# An antibody interface on ribosomal protein L7

The target is 50S ribosomal protein L7 from Ruminococcus, or possibly one domain of it. Its binding site spans helices, short strands and connecting loops, and the binder is an antibody Fv.

Target sequence: MRRWNMHYRQNWQGILSICRKAGKLAMGLEPTKDAMYCGTVSGVLVASDASAKTRKEAAFYCGQAQVPCLELAFTKADFAQMIGRGSGVLAICDDGFFRKMQLLAEQEKQEPRGEA

Starting heavy and light chains: VH: EVQLQQSGAELVRPGASVKLSCTTSGFTFNELIIHWVKQRPEQGLEWIGRLAGRDGNTKYDPKFQGKATITVDTSSNTAYLHLSSLTSEDTAVYYCDGRDLDDPPDYWGPGTSVTVSS VL: DIVMTQSPSSLTVTTGEKVTMTCKSSQSLALNIYGTNLLTWYQQKPGQSPKLLIYWASNRYSGVPDRFTGSGSGTDFTLSISGVQAEDLAVYYCQNLYQPPYTFGAGTKLELK

Folding the sequences together gives this model.
């Protein structure tokens, strides 16, 4: 079972909340596709418990829209707690916010999982 | 079927500006992302930038900021590439490349040749 | 910026031979959630615009002959032509479609002996 560093979760909640408040967060597959048609999506986040169908569709549209896609260890319920609504797919419609999110995701890969 | 048409060849003097056009005659323009690509003689392809047909949102390679500006006229389904302060380095063929969100293929225009000479 | 490195820069071959060319990216082009590789191969014949050959590293576009095969993942990609024909004489380009700037490789020129 994976345990989160409290600061890691708080950092994600902080940046997602600011992103949503700035109007740069689209939640769900259809709002994500709408944003892709407008050319505003910088990257997509996928919940760890997104269904197989959702993952396949997200991958297809990210490929077509030519945007990166990050699978996070956060569930839809985690997103609901962080930003008030849970979704399997979130579009980040700002280069700066998404760049910071990429950096946060890299911290997870670099941190040891030796919490026994 | 998406077909892209591009404006004709341009012969221009250094220091001038040109405006190249790319018009679609297939799908509605609002379903396309239009990319612009430069190809100099004896050189490869360079991505300049792209424009979303739906709302005119753009992204550029930083190397072309200040040189290239991409705009749209949605009423005529036309994207434009504006090139300013032309030099011999701008002599090239310029392609538009249309991409649809729901369909894997892309659609290239025939290219517009720009020649900058004194 | 993602740097795309193609090799060799040129190939001279006889019709019927198998040809292989490579494209390497400075970072992975794979989407993390499904393994889709955002790498496209184009064919450009003299005097013509580029033509889509292979999308997402391995998918042949409609009308592309079966002799063209795209493969690879991550940072290492290959385009192969089994049984080269005269009509295949062109420059072949790979392009990063993972993130802007959507950079191209320098091309591999295929010539007939």
């Amino acid at each position: 079972m994976r345990r989160w560093n409290m600061h890691y979760r708080q950092n994600w909640q902080g940046i997602l909340s600011i992103c949503r408040k700035a109007g740069k967060l689209a939640m769900g597959l259809e709002p994500t596709k709408d944003a892709m048609y407008c050319g505003t999506v910088s990257g997509v986040l996928v919940a760890s418990d997104a269904s197989a169908k959702t993952r396949k569709e997200a991958a297809f549209y990210c490929g077509q829209a030519q945007v990166p896609c990050l699978e996070l260890a956060f569930t839809k319920a985690d997103f609901a707690q962080m930003i008030g609504r849970g979704s399997g797919v979130l579009a980040i419609c700002d280069d700066g916010f998404f760049r910071k999110m990429q950096l946060l995701a890299e911290q997870e890969k670099q941190e040891p999982r030796g919490e026994a | 079927e998406v077909q892209l048409q591009q404006s004709g060849a341009e012969l221009v003097r250094p220091g001038a500006s040109v405006k190249l056009s790319c018009t679609t005659s297939g799908f509605t323009f609002n379903e396309l992302i239009i990319h612009w690509v430069k190809q100099r003689p004896e050189q490869g392809l360079e991505w300049i930038g792209r424009l979303a047909g739906r709302d005119g949102n753009t992204k550029y390679d930083p190397k072309f900021q200040g040189k290239a500006t991409i705009t749209v006229d949605t009423s005529s389904n036309t994207a434009y590439l504006h090139l300013s302060s032309l030099t011999s380095e701008d002599t090239a063929v310029y392609y538009c490349d249309g991409r649809d969100l729901d369909d894997p293929p892309d659609y290239w225009g025939p290219g517009t040749s720009v020649t900058v000479s004194s | 910026d993602i740097v795309m490195t193609q090799s060799p820069s040129s190939l001279t071959v006889t019709t019927g031979e198998k040809v292989t060319m490579t494209c390497k990216s400075s970072q992975s082009l794979a989407l993390n959630i499904y393994g889709t590789n955002l790498l496209t191969w184009y064919q450009q014949k003299p005097g013509q615009s580029p033509k889509l050959l292979i999308y997402w590293a391995s998918n042949r576009y409609s009308g592309v002959p079966d002799r063209f095969t795209g493969s690879g993942s991550g940072t290492d990609f290959t385009l192969s032509i089994s049984g080269v024909q005269a009509e295949d004489l062109a420059v072949y380009y790979c392009q990063n479609l993972y993130q802007p700037p959507y950079t191209f490789g320098a091309g591999t020129k295929l010539e007939l002996k």

Numbering runs sequentially along each chain. Nothing here is tested at the bench: all structures and effects on binding are computed. Each variant is built on, and compared with, the best design so far.

## Heavy CDR3 and CDR2

Problem: What does heavy D102S, in CDR3, do to the starting design?

Solution: Predicted affinity is lower. Aspartate hydrogen-bonds to target Y37 and Y61, while the shorter serine reaches only Y37. Heavy D100 gains a bond to Y37, but heavy L101 leaves target Y61, heavy D103 loses its backbone bond to target Q64, and light I33 leaves target V46. The carboxylate probably steadies the loop by bridging the tyrosines.

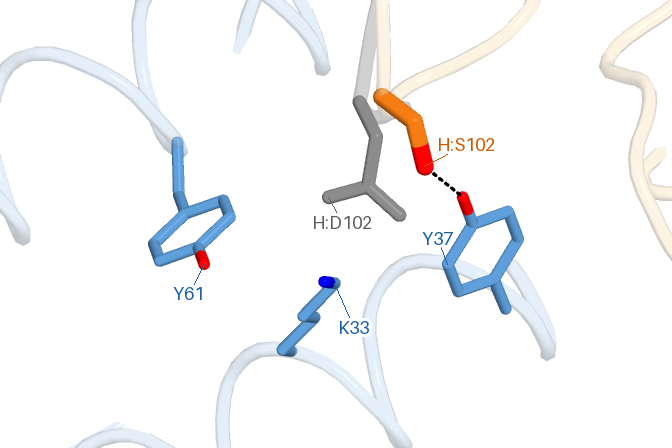
Heavy D102S near target Y37 and Y61, with the old side chain gray, the new one orange and target residues blue. Only one of the repeated predictions is pictured each time, with dashes for its possible hydrogen bonds; the text follows the consensus of the predictions, so the two can differ.

Problem: How does heavy R54Y, in CDR2, fare?

Solution: It is a much poorer predicted binder. Arginine lies against target Y37 and C38, whereas the tyrosine variant cannot be placed reliably. A rigid ring may fit less readily than a flexible chain, but there are no dependable new contacts to confirm this.

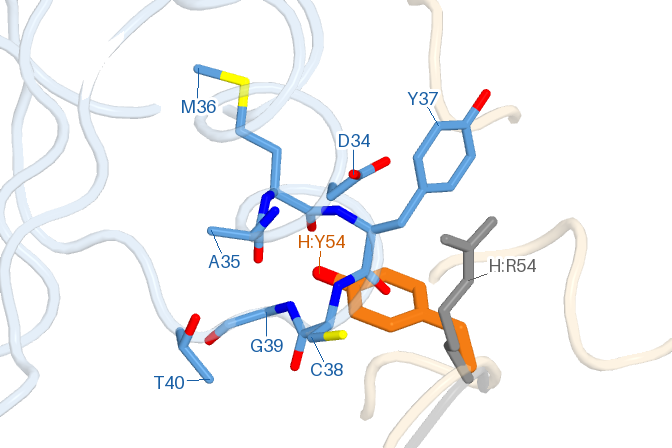
Heavy R54Y laid onto the earlier design's pose, near target Y37, C38 and G39.

## Light CDR1

Problem: What follows from light L31K?

Solution: The predicted loss is large. Leucine sits among target A59, C62, P68 and C69, and with lysine the binding arrangement becomes uncertain. A long, charged side chain plausibly suits this mostly nonpolar patch poorly.

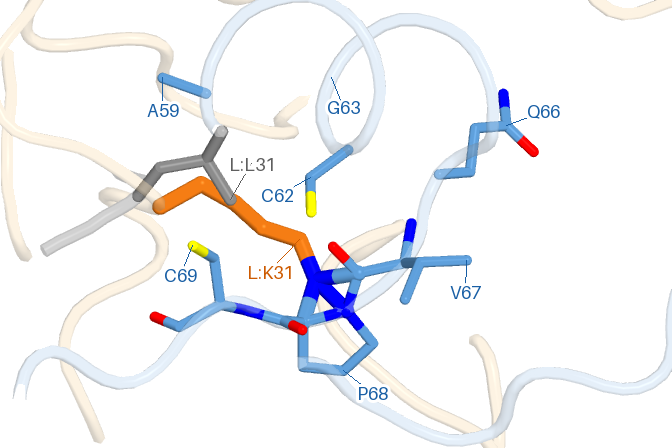
Light L31K beside target A59, C62, P68 and C69.

Problem: What follows from light L31N?

Solution: This variant is expected to be a stronger binder and becomes the best design so far. Of leucine's partners, asparagine keeps only target C69, so the contacts do not explain the gain. A compact, neutral amide may be more comfortable beside exposed backbone.

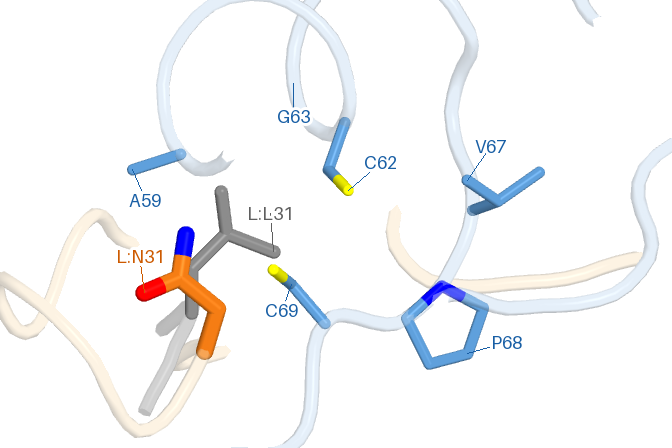
Light L31N beside target A59, C62, P68 and C69.

Problem: What is the combined effect of light N31D/I33V/Y34L?

Solution: Predicted affinity is far lower. Aspartate only grazes target C69. Valine keeps isoleucine's contacts with target R55, A59 and C69 but loses V46, and leucine keeps tyrosine's contact with target A59 but loses K56. The loop's contact thins throughout, and no single mutation can be blamed.

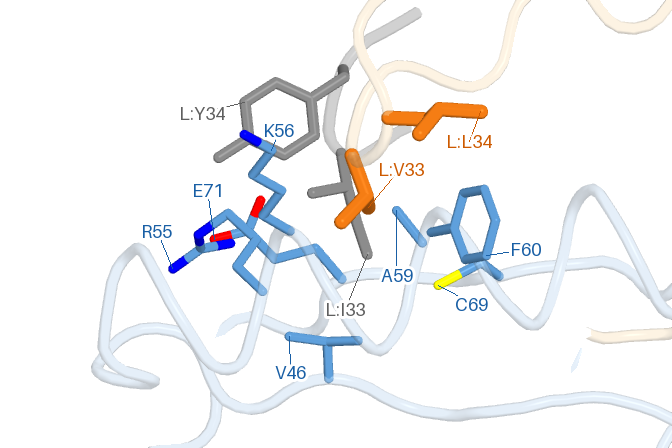
Light I33V/Y34L near target V46, R55, K56, A59 and C69.

Problem: How does light N32T compare?

Solution: Predicted affinity is about the same, and asparagine stays. Both residues form a backbone-to-backbone hydrogen bond with target C69, which does not directly involve the side chain. Threonine trades contact with target L70 for bonds to the backbone of C69 and E71, while heavy E31 gains contact with target Y37. The exchanges seem to cancel.

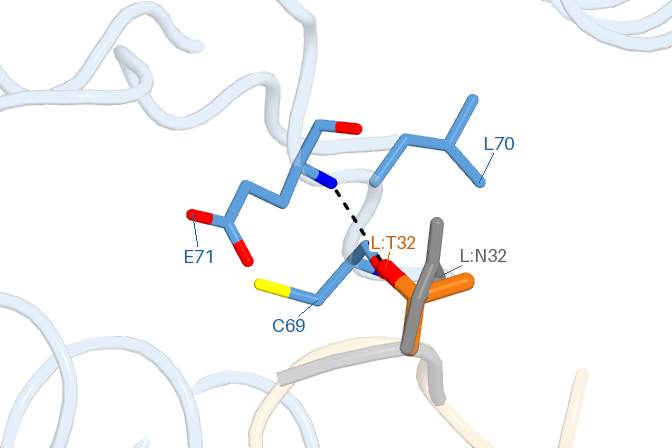
Light N32T alongside target C69, L70 and E71.

## CDR1 of both chains

Problem: What does heavy I33M do?

Solution: It brings no clear predicted gain or loss and is not kept. Isoleucine only brushes target M36 and Y37, and methionine adds an equally faint touch on G39. Neither seems close enough to contribute much.

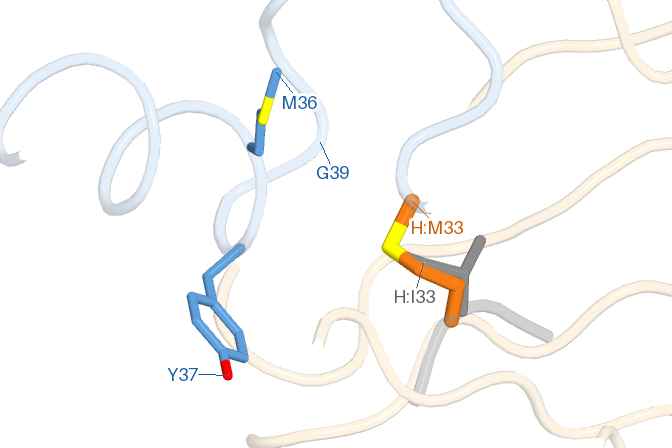
Heavy I33M near target M36, Y37 and G39.

Problem: What does light I33V do by itself?

Solution: It is a better predicted binder and is carried forward with light N31. Valine keeps target V46, R55 and C69, gives up A59 and gains L70 and E71; heavy E31 also meets target Y37. The smaller branched side chain may settle closer to the strand. The earlier triple variant's predicted loss therefore probably comes from N31D, Y34L or the combination.

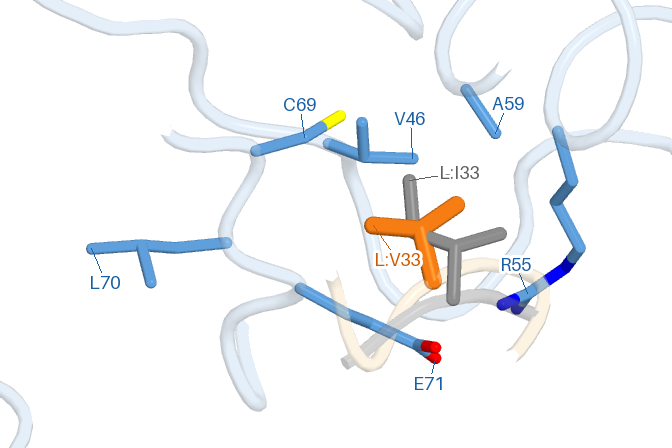
Light I33V among target V46, R55, A59, C69, L70 and E71.

Problem: How does light N31Y fare?

Solution: The variant is expected to be a much weaker binder. In the best design so far, asparagine touches target P68 and C69 and hydrogen-bonds to the C69 backbone. Tyrosine merely rests against C69. Light W56 gains target A59, but light V33 loses target V46 and R55, and heavy E31 leaves target Y37. The bulky ring probably displaces the loop.

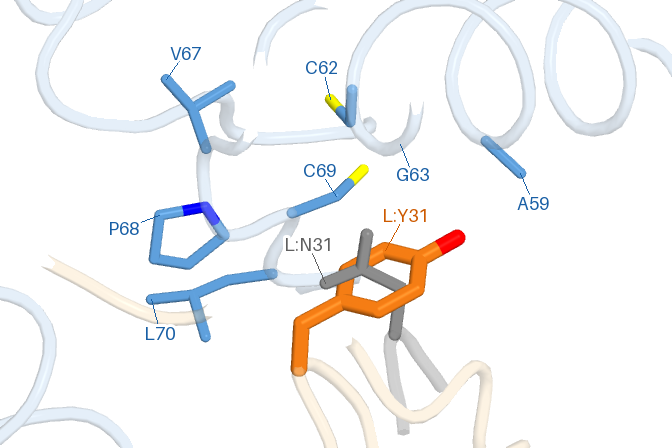
Light N31Y beside target C62, P68 and C69.

## The CDR3 loops and heavy CDR2

Problem: What happens when heavy R50F/R54I joins light Y98F, in CDR3?

Solution: A large predicted loss results, along with a different pose. Heavy R50 lies against target G39 and hydrogen-bonds to its backbone, which a phenylalanine side chain cannot do; F50 meets target Y37 instead. Heavy position 54 moves from target Y37 and C38 to K56, F60 and Y61. Light position 98 leaves target P68 for G39 and T40, bonding backbone to backbone with G39. With the whole antibody repositioned, individual effects cannot be separated.

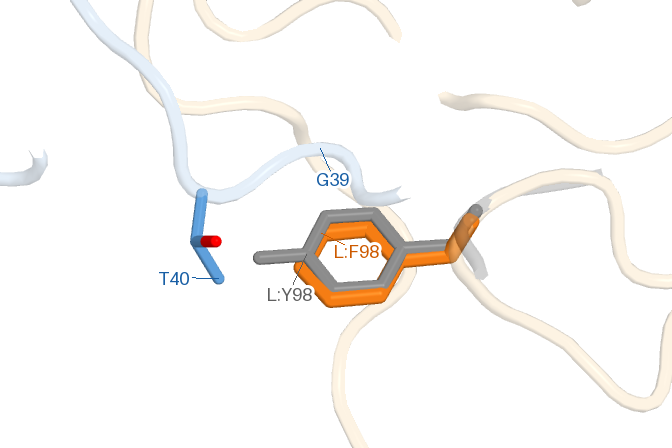
Light Y98F near target G39 and T40, with the old binder laid onto the new pose.

Problem: What is the effect of heavy P104L, in CDR3?

Solution: This is a poorer predicted binder. Leucine makes fuller contact with target Q64 than proline does, but heavy R99 loses its hydrogen bond to target Q66 and heavy E31 leaves target Y37. Proline's rigidity may hold the loop in a useful shape.

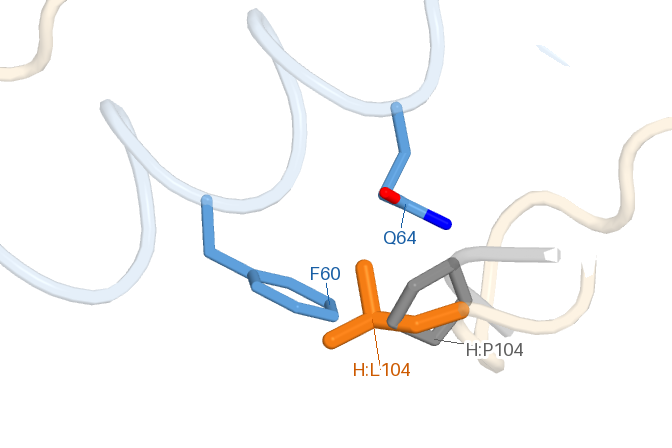
Heavy P104L near target F60 and Q64.

## The CDR1 loops and heavy CDR2

Problem: What does heavy E31R/D55S do together with light Y34E?

Solution: Predicted affinity is higher, and all three mutations are kept. Heavy R31 lies against target Y37, as glutamate does. Heavy S55 retains aspartate's contact with target C38 and adds a hydrogen bond to its backbone. Light E34 retains tyrosine's contacts with target K56 and A59 and adds a salt bridge to R55. Both new polar interactions could help, but neither is tested alone.

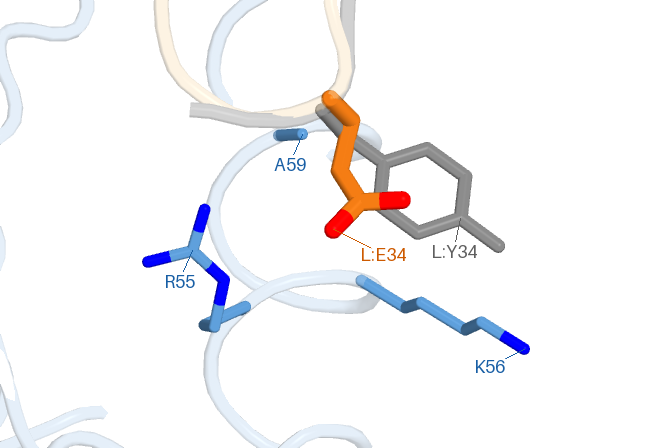
Light Y34E beside target R55, K56 and A59.

Problem: How does heavy I33M behave in this background?

Solution: Predicted affinity is essentially unchanged, so isoleucine remains. Both residues again skim target M36 and Y37, with methionine also just reaching G39. The position appears peripheral.

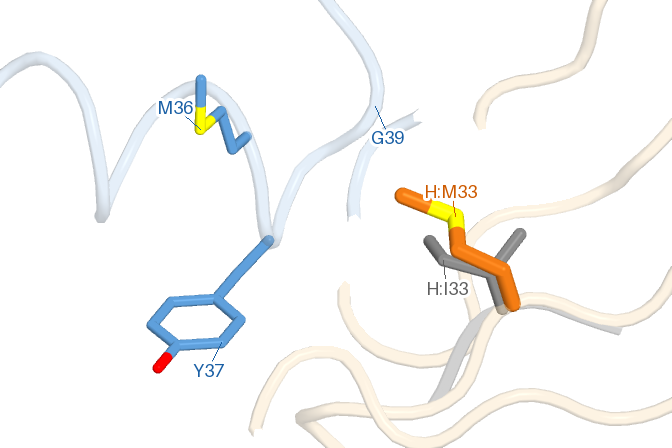
Heavy I33M near target M36, Y37 and G39.

Problem: What does heavy S55M do?

Solution: It gives a predicted loss. Methionine touches target C38 but lacks serine's bond to its backbone. Heavy R50 also loses target G39, and heavy A52 loses C38. New hydrogen bonds from heavy H35 to target Q66 and between the backbones of heavy R54 and target Y37 do not compensate. The longer side chain probably crowds CDR2.

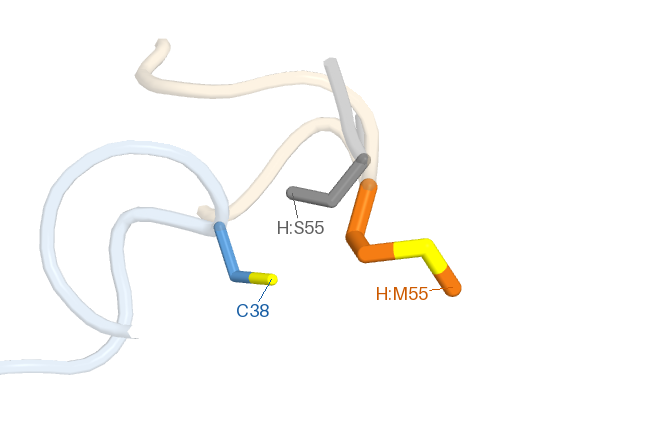
Heavy S55M beside target C38.

## The whole interface

The best design overall carries heavy E31R/D55S and light L31N/I33V/Y34E. It is a far better predicted binder than the start, and its interface is modelled with confidence.

Final sequences: VH: EVQLQQSGAELVRPGASVKLSCTTSGFTFNRLIIHWVKQRPEQGLEWIGRLAGRSGNTKYDPKFQGKATITVDTSSNTAYLHLSSLTSEDTAVYYCDGRDLDDPPDYWGPGTSVTVSS VL: DIVMTQSPSSLTVTTGEKVTMTCKSSQSLANNVEGTNLLTWYQQKPGQSPKLLIYWASNRYSGVPDRFTGSGSGTDFTLSISGVQAEDLAVYYCQNLYQPPYTFGAGTKLELK

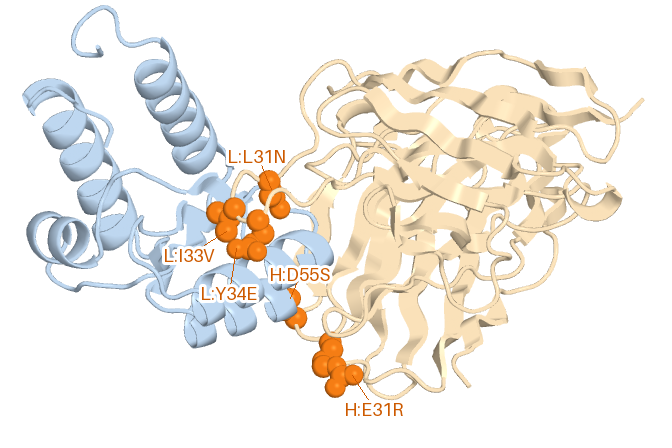
The final complex, with the target pale blue, the binder pale orange and side chains that differ from the start as orange spheres.

Around target Y37 to G39, the predictions favor arginine at heavy 50 and 54, and a small polar residue such as serine at heavy 55. In heavy CDR3, they favor D102 bridging target Y37 and Y61, and proline at 104. Heavy L101 supplies nonpolar contact nearby, while heavy R99 and light Y102 bond to target Q66, although these positions are never varied.

Along target C69 to E71, the predictions favor a compact, neutral amide at light 31, backbone pairing at light 32 and a small hydrophobic residue at light 33. Glutamate at light 34 complements target R55, with support only from a combined variant. They disfavor lysine or tyrosine at light 31, tyrosine at heavy 54, methionine at heavy 55, and added local contact that costs neighboring hydrogen bonds.